The target is the sulfur relay protein TusC from Methylomonas koyamae.

Target sequence: MKSFLFVMRRPPHSGVGLAESLDALLTAAAFDQRVAVLWLDDGVLQLLAQQQPESLALKDTSAIFTALELYEVTELYLERESLQERGLVPEDLILPVRLVGRREINALIGGFAVAVPD

Starting minibinder: MLLKILKRLGYSPETAKKIARRLPNPGIFLSVFLEIVGDELSEEEIEEIKEEIEDNIDEIIEEIKNN

Structure prediction before any mutation:
């Protein structure tokens, strides 16, 4: 068994990267591996609630939530400073995440056998 | 070939079915699969699985579903 940390740095509309990262995450979880997710930088924008529900972005957000619950991926981390720099608070996010200070990010990443960037 | 390897590594039929749902994106599947189990496979096994997955996805999915 290996531990995988999926590191999300890119905004939700930067090509096909989110879908590919989710597919890799779910594949590792299907093999009963330990899976965690870390959002930082513009990646935190992936977790914003949609204010105009007609958007395709709402479907992507719902897919993230459904996939993480289905595979019981509960180790969800987010860099606190990435929210502050963007004028966001944890209440803006669609998922409960554990906030991690920027000074602790390298130790968090180093605690996993495999770090997979988006 | 994939089913034989999954059984050898101790995956249950139910887990194999869950894994088979990831096959429709074979590039990503192979990348993650080899990261997880690649050290336990020979180069020949790796090549056979790559060919099997790229050429025969529907057959692999049916084989796993029926076991």
């Amino acid at each position: 068994m290996k531990s995988f940390l999926f590191v999300m740095r890119r905004p939700p509309h930067s090509g096909v990267g989110l879908a590919e990262s989710l597919d890799a995450l779910l594949t590792a979880a299907a093999f009963d591996q330990r899976v965690a997710v870390l959002w930082l930088d513009d990646g935190v924008l992936q977790l914003l609630a949609q204010q105009q529900p007609e958007s395709l972005a709402l479907k992507d957000t719902s897919a993230i939530f459904t996939a993480l619950e289905l595979y019981e991926v509960t180790e969800l981390y987010l860099e606190r400073e990435s929210l502050q720099e963007r004028g966001l608070v944890p209440e803006d996010l669609i998922l409960p995440v554990r906030l991690v200070g920027r000074r602790e990010i390298n130790a968090l990443i180093g605690g996993f056998a495999v770090a997979v960037p988006d | 070939m994939l089913l034989k390897i999954l059984k050898r590594l101790g995956y249950s039929p139910e887990t194999a079915k869950k894994i088979a749902r990831r096959l429709p994106n074979p590039g990503i599947f192979l990348s993650v699969f080899l990261e997880i189990v690649g050290d336990e496979l020979s180069e020949e096994e790796i090549e056979e699985i790559k060919e099997e997955i790229e050429d025969n996805i529907d057959e692999i999915i049916e084989e796993i579903k029926n076991n």

All structures and effects described here come from computation, and none has been measured experimentally.

## Round 1: Y11V and I19Y

The binder's loop residue Y11 rests on target F31, and I19, in helix 2, on target A30 and F31. With Y11V and I19Y, predicted affinity falls. The variant has no reliable binding pose. Valine may be too short or tyrosine too bulky, but their effects cannot be separated.

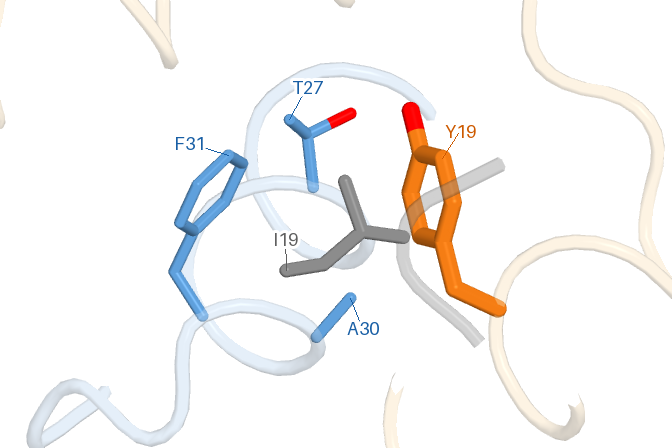
I19Y, overlaid on the earlier pose, near target T27, A30 and F31, with the old side chain gray, the new one orange and target residues blue. Throughout, dashed lines are the polar contacts of just the one model drawn; the text follows the consensus of the predictions, so the two can differ.

## Round 2: I28S

I28, in the binder's helix 3, lies against target E20, D23 and A24. I28S is computed to be unfavorable, and the binder's placement becomes uncertain. Serine probably offers too little nonpolar surface to cover this stretch of target helix.

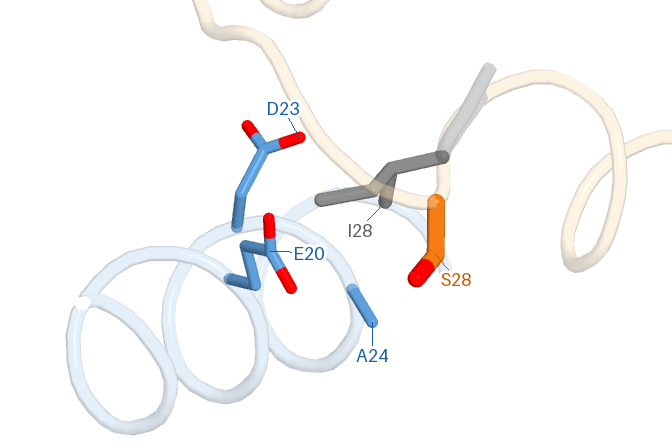
I28S beside target E20, D23 and A24.

## Round 3: I28F and F33Q

I28F changes the same position, while F33Q replaces a helix 3 ring that touches target F31. The pair underperforms badly in silico and yields no convincing complex. Crowding at 28 and lost aromatic packing at 33 are both plausible causes.

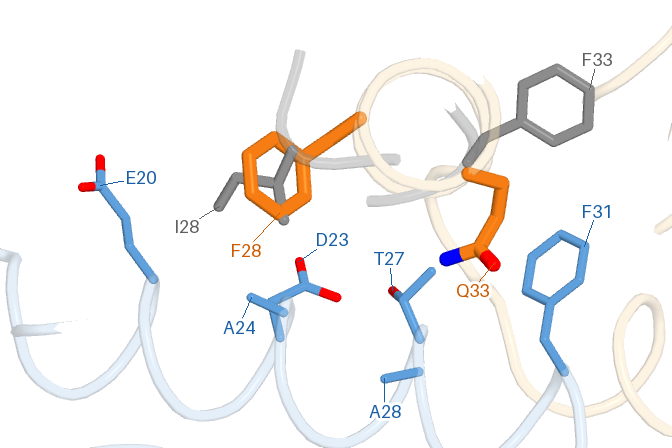
I28F and F33Q, overlaid on the earlier pose, with target E20, D23, A24, T27, A28 and F31.

## Round 4: F29L and F33Y

Binder F29 and F33, a turn apart in helix 3, both contact target F31. With F29L and F33Y, the design is expected to be a much weaker binder. Neither substitution is drastic, yet no dependable pose emerges, suggesting a close fit around F31.

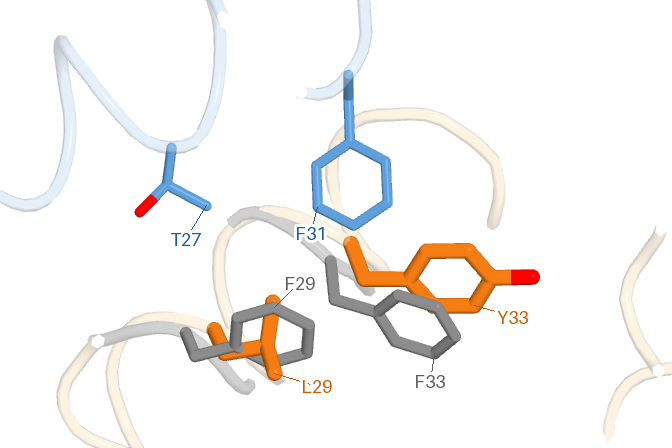
F29L and F33Y near target T27 and F31.

## Round 5: V32Y and F33K

Binder V32, in helix 3, sits against target A24, T27 and A28. V32Y comes with F33K, at the contact with target F31. Predicted affinity falls sharply, and the docking is unresolved. Tyrosine may overfill the space beside those small residues, and lysine would bring charge to a nonpolar patch.

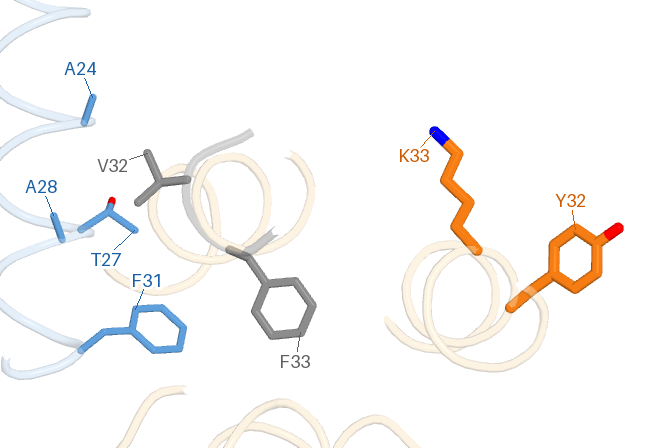
V32Y and F33K, overlaid on the earlier pose, with target A24, T27, A28 and F31.

## Round 6: E35I

E35, in the binder's helix 3, makes a salt bridge and a backbone hydrogen bond with target K2 and touches target F4 and V114. E35I is computed to be favorable and becomes the incumbent. Isoleucine keeps the backbone bond and the F4 contact, giving up the salt bridge and, in this model, V114. These hydrophobic strand residues probably suit a nonpolar neighbor better than a partly buried carboxylate.

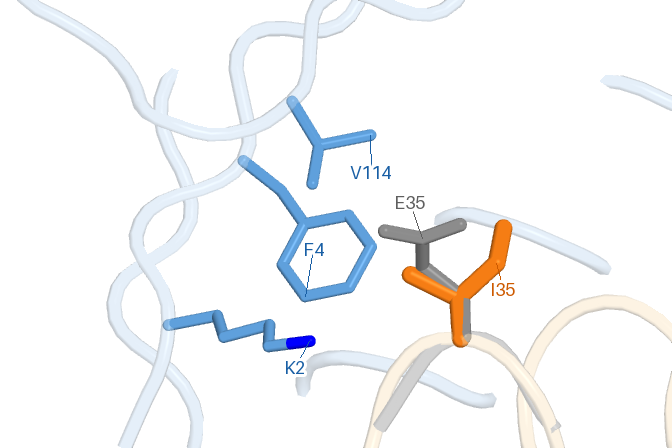
E35I with target K2, F4 and V114.

## Round 7: V32I and F33H

V32I enlarges the binder residue facing target A24, T27 and A28, and F33H alters a ring touching target F31. The variant falls far short of the incumbent in silico, with no credible pose. Either the extra bulk or histidine's polarity could be responsible.

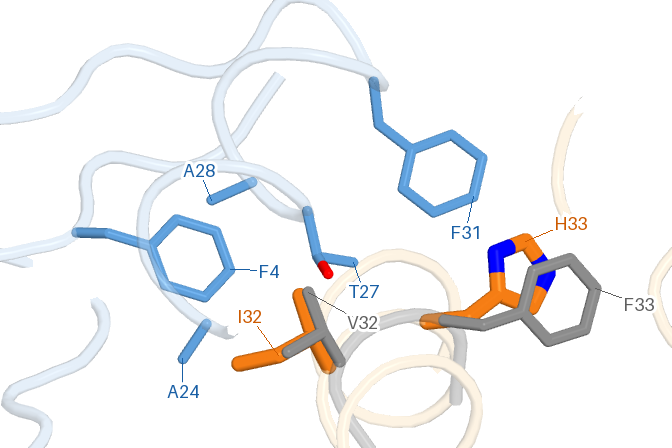
V32I and F33H among target F4, A24, T27, A28 and F31.

## Round 8: L6E and I28D

Binder L6, in helix 1, only grazes target F31, while I28 covers target E20, D23 and A24. Together, L6E and I28D are computed to be strongly unfavorable. The binding mode is left undefined. Aspartate would probably be repelled by the target's acids, though glutamate at 6 might also disturb the binder's fold.

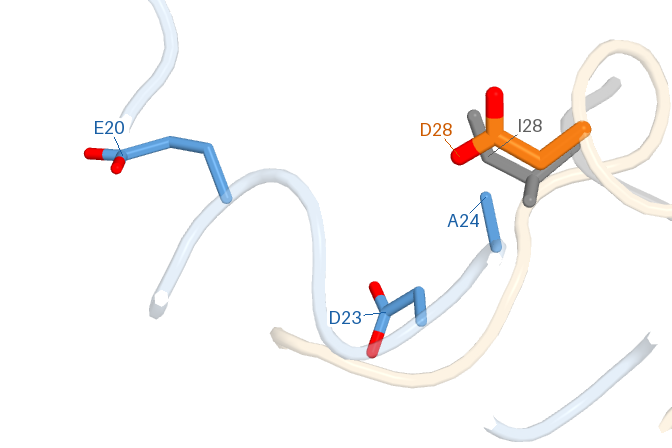
I28D near target E20, D23 and A24.

## Round 9: F29L

F29L now comes alone, at one of the binder's contacts with target F31. Predicted affinity drops steeply, and no trustworthy pose remains. Leucine apparently cannot replace the flat ring, so this substitution could by itself account for round 4.

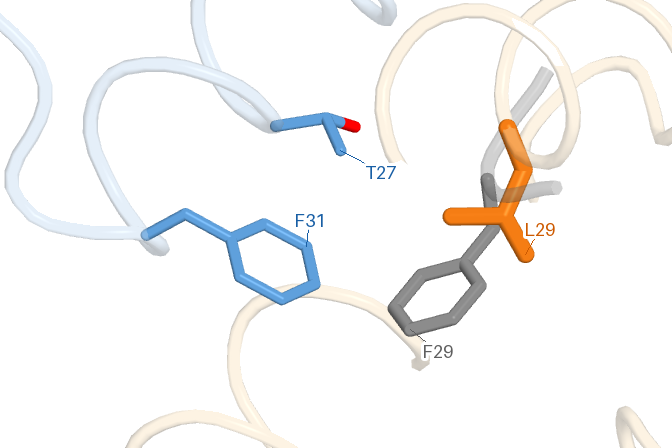
F29L with target T27 and F31.

## Round 10: N25S

The binder's loop residue N25 hydrogen-bonds to target D23 and packs against it. N25S is expected to give a far weaker binder. Serine keeps the hydrogen bond and loses the packing, a small difference that does not readily explain so large an effect.

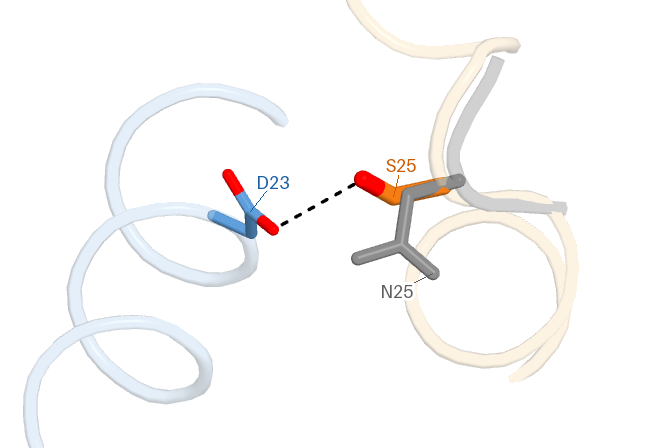
N25S next to target D23.

## Round 11: R22L

R22, in the binder's helix 2, forms a salt bridge with target D23 and lies across target L26 and T27. R22L underperforms in silico. Leucine retains the packing but has no polar group to offer. Elsewhere, binder K18 loses its salt bridge to target D32, and binder I19 its contact with target A30. Binder F29 and V32 newly reach target T27 and F4, respectively, which seems insufficient to offset a looser helix 2.

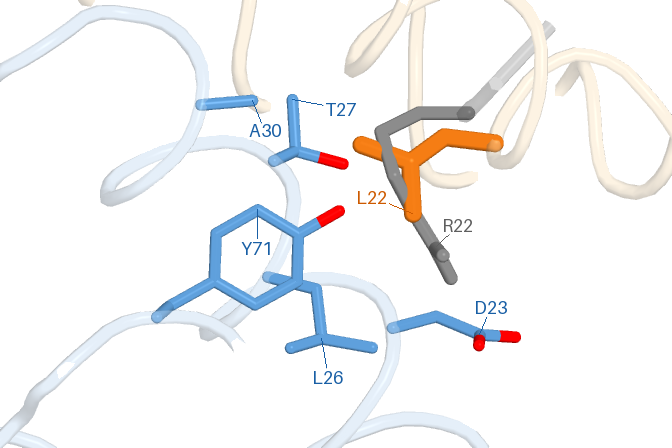
R22L with target D23, L26, T27, A30 and Y71.

## Round 12: F29Y

F29Y adds a hydroxyl to a binder ring that meets target F31. It is computed to be highly unfavorable, and the complex cannot be placed with confidence. Given the leucine result, the site seems to need a ring and to tolerate little added polarity or length.

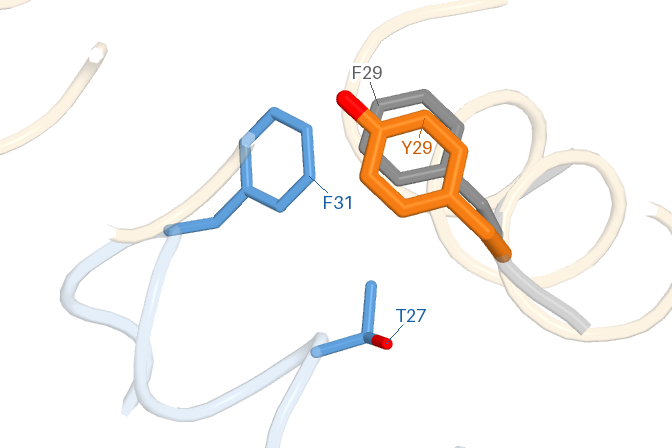
F29Y near target T27 and F31.

## Round 13: N25R

N25R replaces the binder amide that hydrogen-bonds to target D23. Predicted affinity is essentially unchanged, and the incumbent stays. Arginine packs against D23 and forms a salt bridge with it, apparently an even trade for the hydrogen bond.

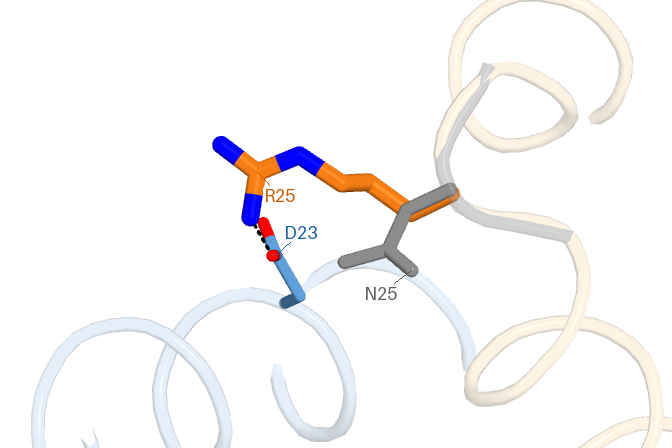
N25R beside target D23.

## Round 14: I19V and N25E

I19V shortens the binder side chain on target A30 and F31, and N25E changes the partner of target D23. A much weaker binder is expected. Valine preserves the contacts at 19, whereas glutamate sets a negative charge close to D23. Binder R22 gains packing on D23, and binder K18 leaves target Y71. Repulsion is the likelier cause, although it is not tested alone.

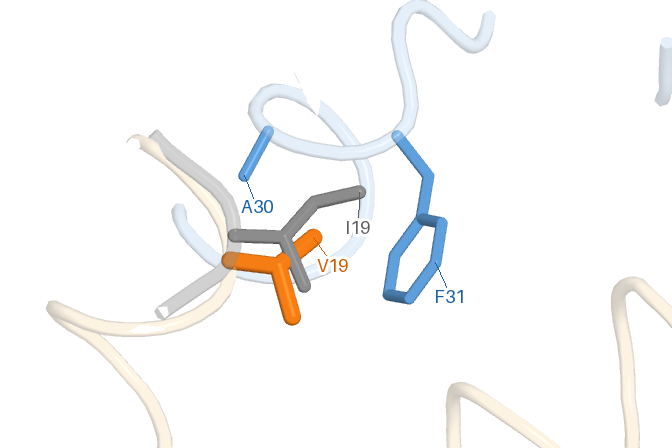
I19V against target A30 and F31.

## Round 15: K18R and R22Y

Binder K18, in helix 2, touches target A30 and Y71 and pairs with target D32. Binder R22 pairs with target D23 and covers target L26 and T27. The combination of K18R and R22Y outperforms in silico and is carried forward.

R18 keeps the lysine's contacts and adds a hydrogen bond to the A30 backbone. Y22 gives up the D23 salt bridge but, unlike leucine, extends its packing to A30 and hydrogen-bonds to Y71. Either substitution, or both, may anchor helix 2 more firmly.

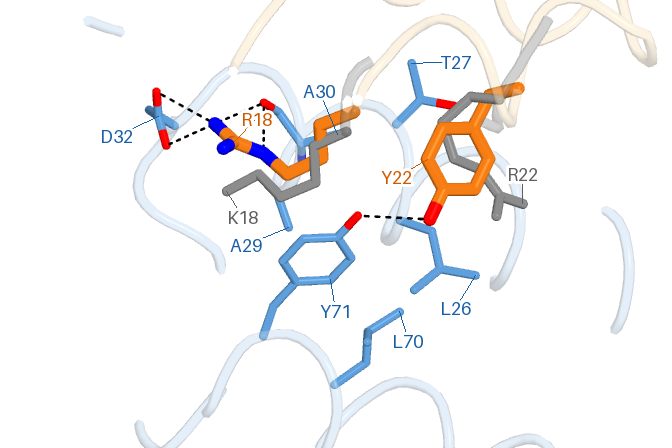
K18R and R22Y with target L26, T27, A29, A30, D32, L70 and Y71.

## Round 16: T15S and V37F

Binder T15, in helix 2, hydrogen-bonds to target D32, while V37, in helix 3, has no lasting contact with the target. With T15S and V37F, predicted affinity rises, and both join the incumbent. S15 makes no stable contact, but F37 reaches target F31, and binder Y11 gains a hydrogen bond to the F31 backbone. Fuller enclosure of F31 plausibly outweighs the lost bond, though neither substitution is isolated.

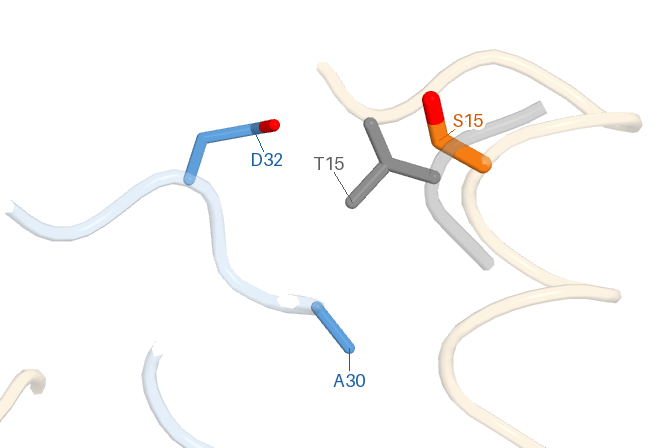
T15S near target A30 and D32.

## Round 17: Y22R and I35M

Binder Y22 covers target L26, T27 and A30 and bonds to target Y71, while I35 now touches both target F4 and V114. Y22R with I35M is computed to be markedly unfavorable.

R22 regains the D23 salt bridge and hydrogen-bonds to T27 and Y71. M35 keeps F4 and makes a backbone bond to target K2, but loses V114. Binder I36 and D39 also engage K2, and binder L6 meets target F31. These mostly richer contacts do not explain the decline.

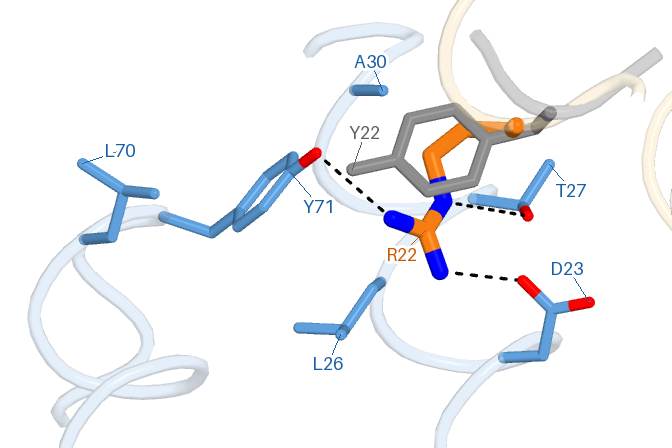
Y22R with target D23, L26, T27, A30, L70 and Y71.

## What the predictions favor

The best design is that of round 16, carrying T15S, K18R, R22Y, E35I and V37F. It has a confidently modelled interface and is expected to bind much more strongly than the starting design.

Final sequence: MLLKILKRLGYSPESAKRIARYLPNPGIFLSVFLIIFGDELSEEEIEEIKEEIEDNIDEIIEEIKNN

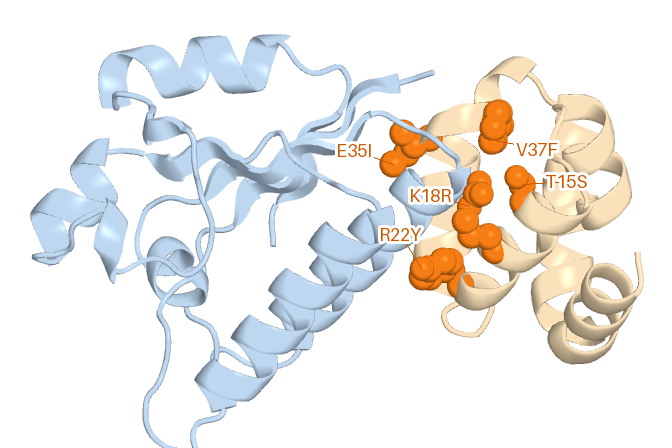
The final complex, with the target pale blue, the binder pale orange and side chains that differ from the start as orange spheres.

The predictions favor surrounding target F31 with aromatic and aliphatic side chains, here binder Y11, I19, F29, F33, I36 and F37. Position 29 prefers phenylalanine to leucine or tyrosine. F33 is also worth keeping, though its replacements all came with a second substitution.

Along the target helix, the models favor medium or small branched residues, binder I28 and V32. Toward target F4 and V114, they prefer isoleucine at binder position 35 to glutamate. Polar anchoring comes from binder R18 and Y22, favored as a pair, which reach target D32, the A30 backbone and Y71. Binder position 25 accepts asparagine or arginine opposite target D23.

The predictions argue against serine at binder positions 25 or 28 and leucine at 22. On evidence from paired substitutions, they also discourage acids near target E20 and D23, extra bulk at binder position 32 and polar side chains at 33.